Substitutions in a nanobody designed against a Chitinophagaceae LEA-2 protein

The target was the late embryogenesis abundant protein LEA-2 subgroup domain-containing protein from Chitinophagaceae bacterium.

Target sequence: MKSWIGPTLLVVLLSSCKTKSLEYLSFENFKVAKLGFPQSTISLNVVCYNPNKFGLNLTNLESDVFINKEYLGKAILDSTIIVPRKDTFLIPVKMDVKMGGTMNTILQLMGNGADSTTLLIKFEGKARLKKSGMNLSYPIQYEEMKVLKF

Starting nanobody, numbered sequentially rather than by an antibody scheme: QVQLVESGGGVVQTGDSLMLSCTVSGHVSDYSILGWFRQTPRKQREFVAAIFYSSGDAIYGNSVKGRFTVSRDNAKNMVYLRMNSLKPEDTAVYFCAVILNDFFVNSDPTITTYWGQGTQVTVSS

In silico complex, binder last:
Amino acid sequence: MKSWIGPTLLVVLLSSCKTKSLEYLSFENFKVAKLGFPQSTISLNVVCYNPNKFGLNLTNLESDVFINKEYLGKAILDSTIIVPRKDTFLIPVKMDVKMGGTMNTILQLMGNGADSTTLLIKFEGKARLKKSGMNLSYPIQYEEMKVLKF
Amino acid sequence: QVQLVESGGGVVQTGDSLMLSCTVSGHVSDYSILGWFRQTPRKQREFVAAIFYSSGDAIYGNSVKGRFTVSRDNAKNMVYLRMNSLKPEDTAVYFCAVILNDFFVNSDPTITTYWGQGTQVTVSS
Repeated sequence: MKSWIGPTLLVVLLSSCKTKSLEYLSFENFKVAKLGFPQSTISLNVVCYNPNKFGLNLTNLESDVFINKEYLGKAILDSTIIVPRKDTFLIPVKMDVKMGGTMNTILQLMGNGADSTTLLIKFEGKARLKKSGMNLSYPIQYEEMKVLKF
Repeated sequence: QVQLVESGGGVVQTGDSLMLSCTVSGHVSDYSILGWFRQTPRKQREFVAAIFYSSGDAIYGNSVKGRFTVSRDNAKNMVYLRMNSLKPEDTAVYFCAVILNDFFVNSDPTITTYWGQGTQVTVSS
């Protein structure tokens, strides 16, 4: 009797590698790069944190953008962003937006002597990441209230 | 730093046309919006029309869309409002404005507006 071999290396185990979601922190450097009608160009940097013990590459991002339920346009990032392990990183976003209804409302409020207005900014889309040769896709679903002061 | 002077107001009849002019003095950036607003004694100031300094694109308030046309001549630093098919409810003091959005802080956007003195438009029945 002698087949008591444990599959030693099959132990391989095996740690399960859990991927934690990237965390939104803030955005910065919001700019209106070109103010026009029907389209304006805006840009900003999204500040995120990678809580994982491993790095990632953000290879693509597409997101629909809304302000106060008006569809403004689609943000696209086609370049690879290196996402370091356990660190913050920036996602530069530039997009053309259509703000006809929202701009009309803003101008009316300003004319009426309002001190400020609140904008509900919504993002819906997907991000694509690469980890060690594997492709990952994450949904983007985010809302933030911003105050525009006159 | 920006000064505006409106002209062209007056008394007209229902259905008439009128053109307002605004001379803009001082610095106007590529991001500026040139606007027309109006006010009656009993109401808040109302947005009428705006034109983007750089692109020349225009936006109109709902009550004047199809009747009014905003235009500009950047070389002469002028903005215009042509008002057609005038109605008694168009009677107001009309103000020219320059709207600047050159000031950005990361997450705290601000708009700065310079106003003219206004010109009276009166539309008789």

All structures and binding outcomes were predicted computationally, and none was measured in an assay.

The first mutant was Y31L/F104L/N106S. In the starting binder, Tyr31 of CDR1 lay against target Ala33, while in CDR3 Phe104 met target Phe30 and Val32, and Asn106 grazed target Glu28 and Asn29. The resulting binder was predicted to be about as tight as the starting design, which remained the running best. Binder Leu31 reached target Leu35, Leu104 contacted target Met99, and the CDR3 backbone formed hydrogen bonds with target Lys2, Ser3 and Trp4. These gains may have merely offset lost contacts, including a backbone hydrogen bond from binder Phe47 to target Gln108.

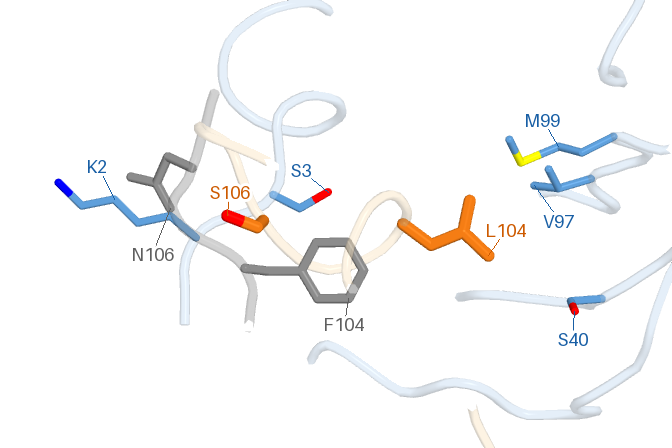
F104L/N106S near target Lys2, Ser3 and Met99, with the old binder laid onto the new pose, old side chains in gray, new ones in orange and target residues in blue. Throughout, dashed lines are the polar contacts of just the one model drawn; the text follows the consensus of the predictions, so the two can differ.

F104M replaced only the binder ring that rested on target Phe30 and Val32. Predicted affinity was roughly retained, and the running best stood. The flexible methionine only brushed target Phe30, suggesting that the original aromatic contact contributed little.

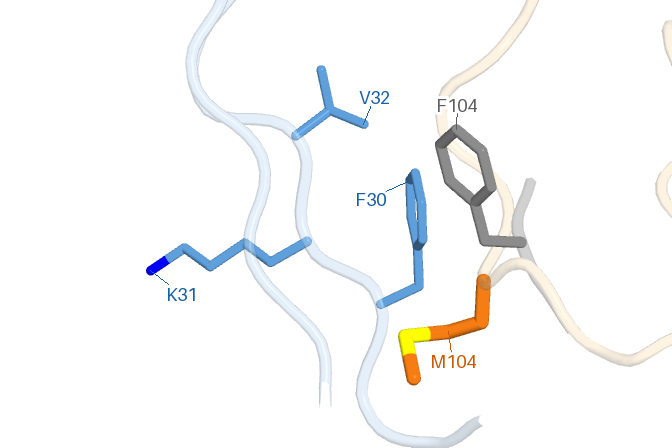
F104M beside target Phe30, Lys31 and Val32.

N101L changed a CDR3 asparagine that had scarcely reached target Leu35. This variant was predicted to engage the target more strongly than the running best did, and it was carried forward. Binder Leu101 now packed against that loop leucine. Exchanging a polar amide for a hydrocarbon of similar size probably buried more nonpolar surface without leaving a hydrogen-bonding group unpaired.

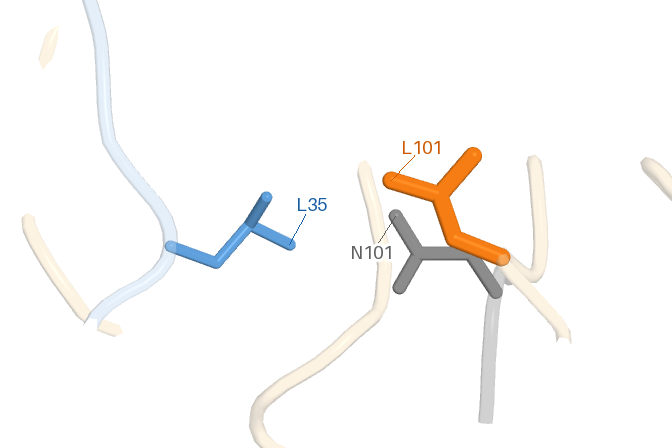
N101L beside target Leu35.

In S55T/A58P/N106S/P109D, the main contact altered was that of binder Pro109 with target Leu148. Binder Ser55 and Ala58 in CDR2 only skirted the target's Leu35 to Phe37 loop, and Asn106 had no consistent partner. Following these substitutions, predicted binding was reduced, and none was kept. Binder Asp109 preserved a backbone hydrogen bond with target Lys149 and exchanged the Leu148 contact for a salt bridge with target Lys146. The other positions gained nothing, and the loss could not be assigned to any one substitution.

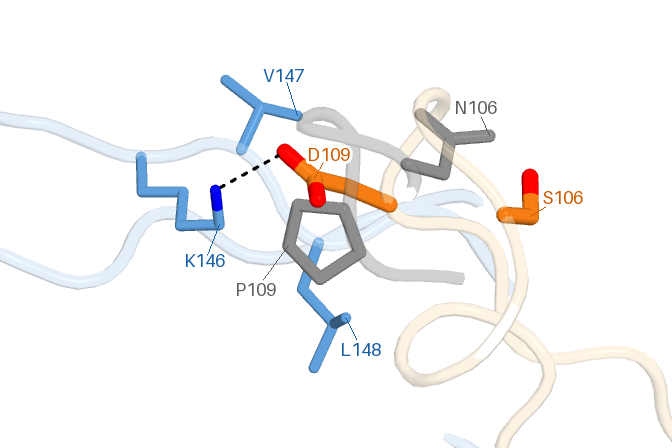
P109D/N106S with target Lys146, Val147 and Leu148.

I99Y enlarged a CDR3 residue that sat against Met110 of the target helix. The resulting binder was predicted to be looser than the running best and was set aside. Binder Tyr99 reached target Leu107 as well as Met110, and binder Ile111 also met the methionine, but binder Phe37 and Thr113 lost contact with it. The bulky ring probably disturbed an existing close fit around Met110.

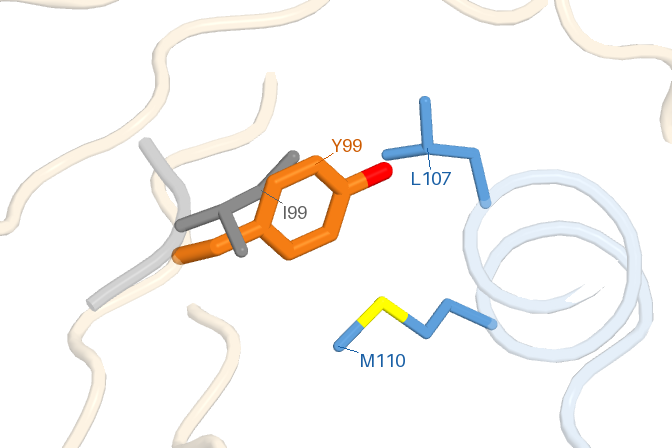
I99Y beside target Leu107 and Met110.

S55L replaced a small CDR2 serine at the edge of target Leu35 and Gly36. Computed affinity diminished versus the running best, which was retained. Binder Leu55 contacted target Leu35 and Ser40, but the nanobody shifted, separating binder Tyr31 from target Leu35 and binder Phe52 from target Phe37. The added bulk seemed to win its contacts at the expense of established ones.

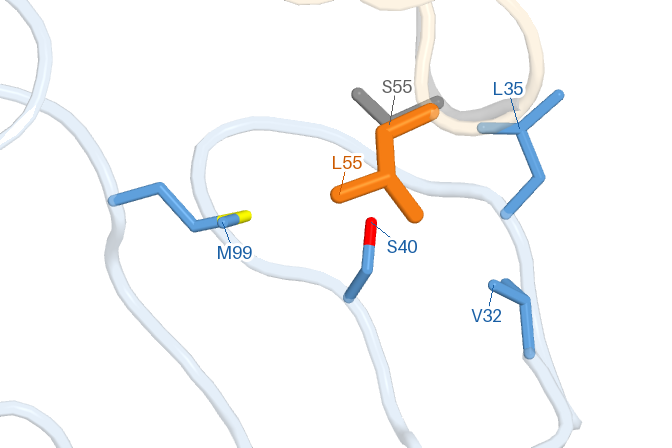
S55L with target Val32, Leu35, Ser40 and Met99, with the old binder laid onto the new pose.

F52I/S54E/F104L altered binder Phe52, which covered target Leu35, Gly36 and Phe37, along with binder Ser54, which had no regular contact, and Phe104, by then only grazing target Phe30. This variant was predicted to engage the target more strongly and became the running best. Binder Ile52 kept the same partners, while Glu54 and Leu104 made no lasting contact. Nearby, binder Ile33 replaced Tyr31 against target Leu35, and the tyrosine hydrogen-bonded to the backbone of target Val32. The smaller isoleucine may have let the target loop settle more comfortably, although its effect was not isolated.

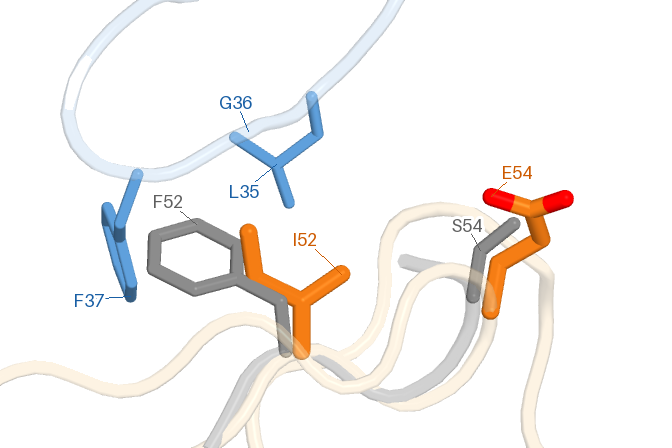
F52I/S54E with target Leu35, Gly36 and Phe37.

A58P changed a binder alanine on the fringe of target Phe37. Following this substitution, modelled binding was essentially unaltered, and the running best stayed. The proline remained peripheral, while binder Ile59 moved from target Met103 to Leu107 and binder Tyr60 lost its backbone hydrogen bond to target Asn104. The position apparently tolerated a more constrained backbone without profiting from it.

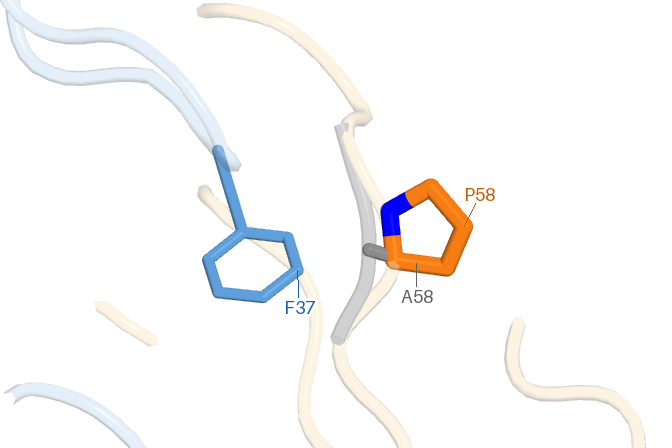
A58P beside target Phe37.

I33R/D57W/L101M/F103Y involved all three CDRs. Binder Ile33 and Leu101 had contacted target Leu35, Asp57 had lain against target Phe37 and hydrogen-bonded to its backbone, and binder Phe103 had met target Phe30 and Val32. The resulting binder was predicted to be far looser than the running best and was dropped. It could not be placed reliably on the target, so its contacts were unknown. A charge beside target Leu35, or a large indole in place of the aspartate, could plausibly have spoiled the fit.

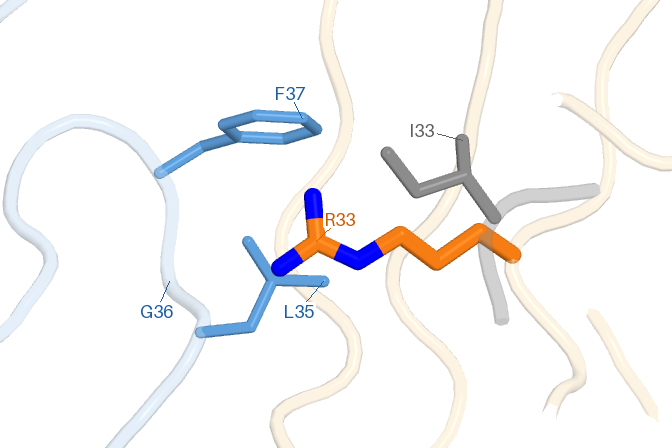
I33R with target Leu35, Gly36 and Phe37, with the mutant laid onto the earlier design's pose.

Y31M/D57I/I59P/I99L replaced binder Tyr31 and Asp57, which hydrogen-bonded to the target backbone at Val32 and Phe37, respectively. It also changed binder Ile59, against target Phe37 and Met103, and binder Ile99, against target Met110. Predicted affinity fell sharply, leaving the running best in place. All the new side chains touched the target, but both hydrogen bonds disappeared, as did those from the binder backbone at Phe47 and Tyr60 to target Gln108 and Asn104. Nonpolar contact alone apparently failed to compensate, though no single substitution could be blamed.

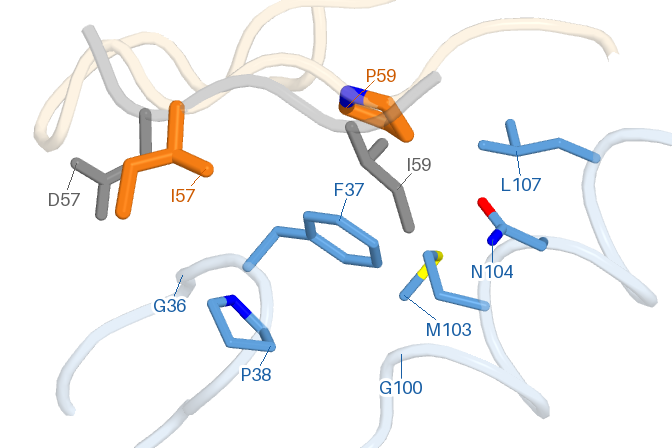
I59P/D57I with target Phe37, Met103, Asn104, Leu107 and neighboring residues.

In Y31L/A58P/S107N/P109D, the binder residues replaced were Tyr31, bonded to target Val32; Ala58, marginally touching target Phe37; Ser107, with no stable partner; and Pro109, resting on target Leu148. This variant was predicted to engage the target more strongly than the running best did, and all four substitutions were carried forward. Binder Leu31 spanned target Val32 and Leu35, and binder Asp109 formed both a backbone hydrogen bond and a salt bridge with target Lys149. Binder Phe103 and Thr110 also joined that target strand, although some contacts elsewhere were lost. Closer pairing with the strand was a plausible cause, but Y31L, A58P and P109D had each appeared earlier without a gain, so any benefit from them probably depended on context.

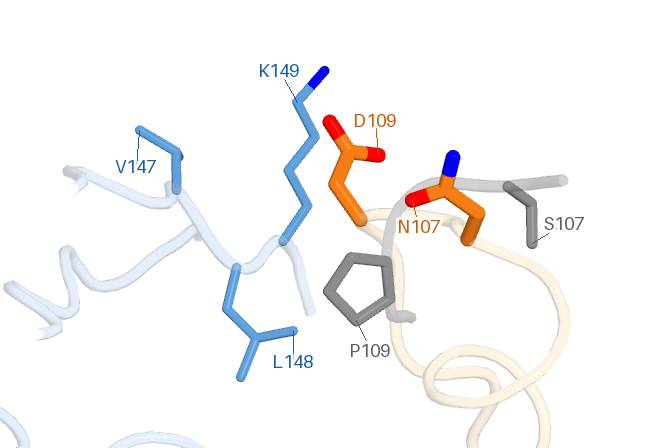
P109D/S107N with target Val147, Leu148 and Lys149.

I52R changed the CDR2 isoleucine lying across target Leu35, Gly36 and Phe37. Following this single substitution, predicted binding was greatly reduced, and the mutant was discarded. Binder Arg52 still reached target Gly36 and Phe37 but lost Leu35, and binder Leu31 and Ile59 parted from target Val32 and Leu107, respectively. A long, charged side chain was probably costly to bury against a nonpolar loop that offered no countercharge.

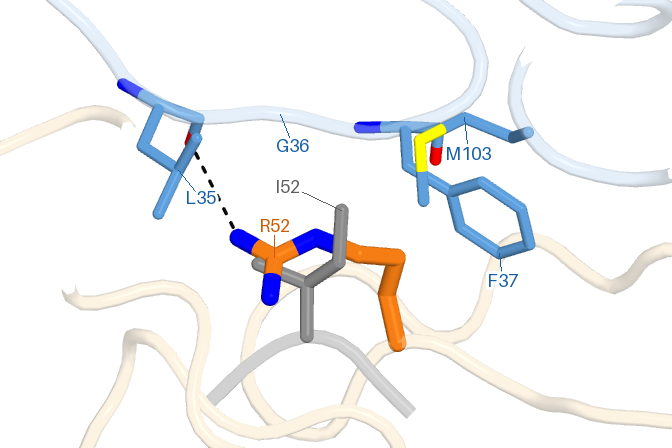
I52R with target Leu35, Gly36, Phe37 and Met103.

L31G/D57E/I59V/L104T altered binder Leu31, on target Val32 and Leu35; Asp57, bonded to target Phe37; Ile59, on target Phe37 and Leu107; and Leu104, just reaching target Phe30 and Val32. The resulting binder was predicted to be much looser than the running best and was not kept. Binder Gly31 hardly reached the target, Glu57 lacked the hydrogen bond, and Val59 retained only target Leu107. The salt bridge from binder Asp109 also moved from target Lys149 to Lys146. Thinner hydrophobic coverage of the target loop probably contributed to the loss.

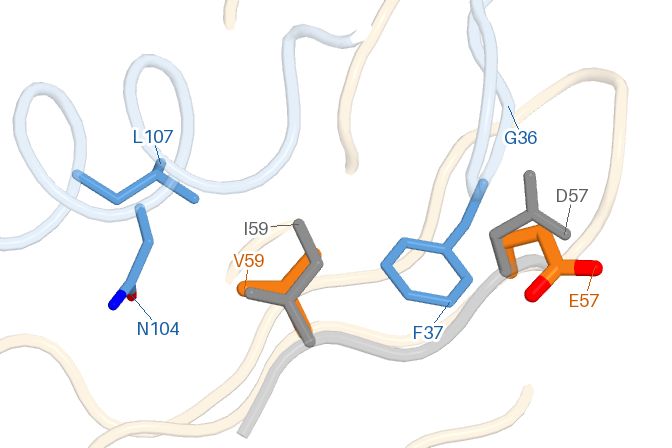
I59V/D57E with target Gly36, Phe37, Asn104 and Leu107.

F103Y/D108K/I111L lay wholly within CDR3. Binder Phe103 had touched target Leu148, Asp108 had no persistent contact, and Ile111 had packed against target Leu148 and Phe150 while pairing its backbone with target Lys149. Computed affinity was approximately retained, and the running best did not change. Binder Leu111 reproduced the isoleucine's contacts, whereas Tyr103 and Lys108 found no steady partner and Asp109 lost its salt bridge. This suggested that backbone pairing and hydrophobic packing along the strand could suffice without that charge pair.

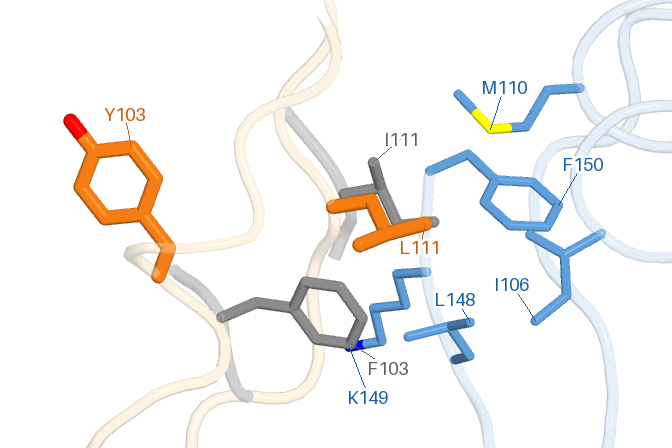
I111L/F103Y with target Met110, Leu148, Lys149 and Phe150.

I99D/V105W/D109Q replaced binder Ile99, against target Met110; Val105, lightly touching target Phe30 to Val32; and Asp109, paired with target Lys149. This variant was predicted to engage the target far less strongly than the running best did and was rejected. No dependable arrangement of the complex emerged. A carboxylate facing target Met110 was a likely liability, but effects of the tryptophan and glutamine could not be excluded.

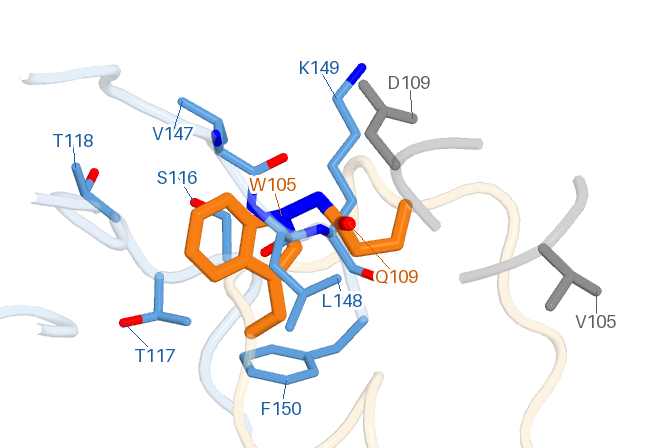
V105W/D109Q with target Ser116 to Thr118 and Val147 to Phe150, with the mutant laid onto the earlier design's pose.

S55G/D57L/I59V/T110I changed binder Ser55, bordering target Leu35 and Gly36; Asp57, bonded to target Phe37; Ile59, bridging target Phe37 and Leu107; and Thr110, against target Lys149. Following these substitutions, modelled binding was greatly reduced, and the running best was kept. The nanobody repositioned, with Gly55 losing contact, Leu57 touching target Phe37 without a hydrogen bond, and Val59 moving to target Asn104. Binder Ile110 kept the threonine's partner, so the CDR2 changes together seemed the likelier cause.

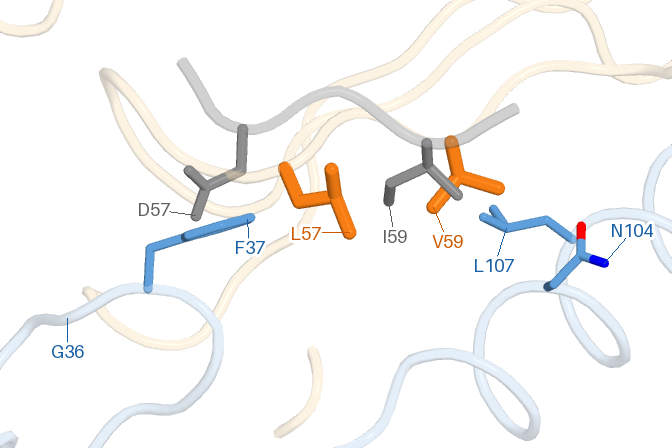
I59V/D57L with target Gly36, Phe37, Asn104 and Leu107.

I52L/D57E/I99L made conservative exchanges at binder Ile52, on target Leu35 to Phe37; Asp57, bonded to target Phe37; and Ile99, on target Met110. The resulting binder was predicted to be looser than the running best and was not adopted. Both leucines kept the original partners, and binder Glu57 preserved the hydrogen bond, though it packed against target Gly36 and Pro38 instead of Phe37. Binder Leu101 lost target Leu35, and binder Tyr60 lost its bond to target Asn104. Side-chain length and branching therefore seemed to matter even when chemical class was preserved.

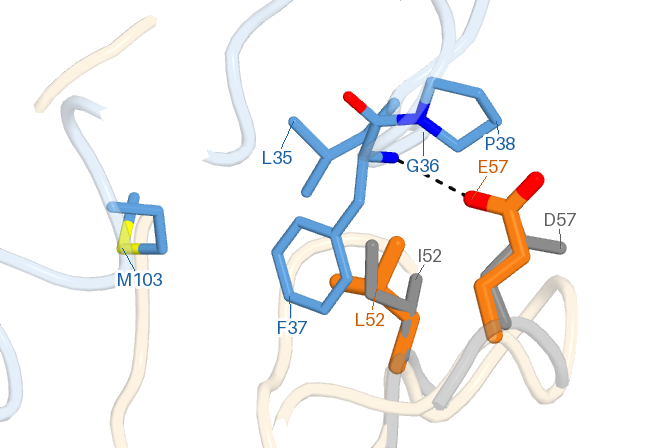
I52L/D57E with target Leu35, Gly36, Phe37 and Pro38.

The best design overall was Y31L/F52I/S54E/A58P/N101L/F104L/S107N/P109D. It was predicted to bind far better than the starting nanobody, and its interface was modelled with moderate confidence.

Final sequence: QVQLVESGGGVVQTGDSLMLSCTVSGHVSDLSILGWFRQTPRKQREFVAAIIYESGDPIYGNSVKGRFTVSRDNAKNMVYLRMNSLKPEDTAVYFCAVILLDFLVNNDDTITTYWGQGTQVTVSS

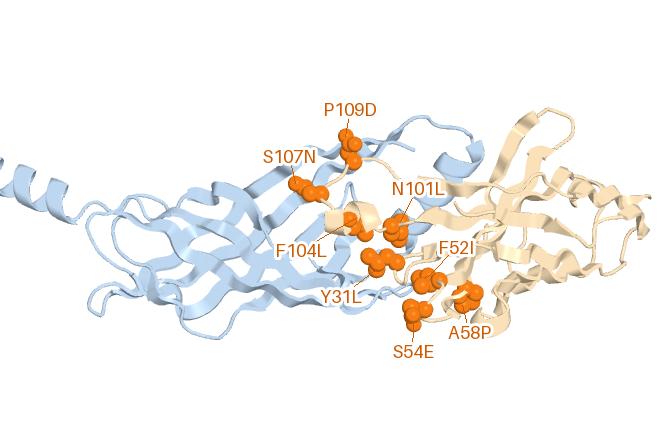
The whole final complex, with the target in pale blue, the binder in pale orange and side chains that differ from the start as orange spheres.

Taken together, the predictions favored a binder that held a loop, a helix and a strand of the target. Around the target's Leu35 to Phe37 loop, they favored medium-sized aliphatic side chains: binder Leu31, Ile52, Ile59 and Leu101, of which only Leu101 was shown to help by itself against the starting residue. Binder Asp57 added a hydrogen bond to that loop's backbone, and every mutant replacing it fared worse, although each also carried other substitutions.

On the target helix, the predictions favored isoleucine at binder position 99, which surrounded target Met110 together with binder Phe37 and Thr113, while framework Arg45, Phe47 and Tyr60 held neighboring turns. Along the target's Leu148 to Phe150 segment, they favored backbone pairing through binder positions 109 and 111, with isoleucine or leucine at 111. Binder Asp109 could add a salt bridge there, but that interaction appeared dispensable, as did an aromatic residue at binder position 104. The clearest changes to avoid in the binder were arginine at 52, leucine at 55 and tyrosine at 99, each of which lowered predicted affinity alone. Combined mutants also argued, less directly, against charges at 33 or 99 and against shortening the side chains of Leu31 or Ile59.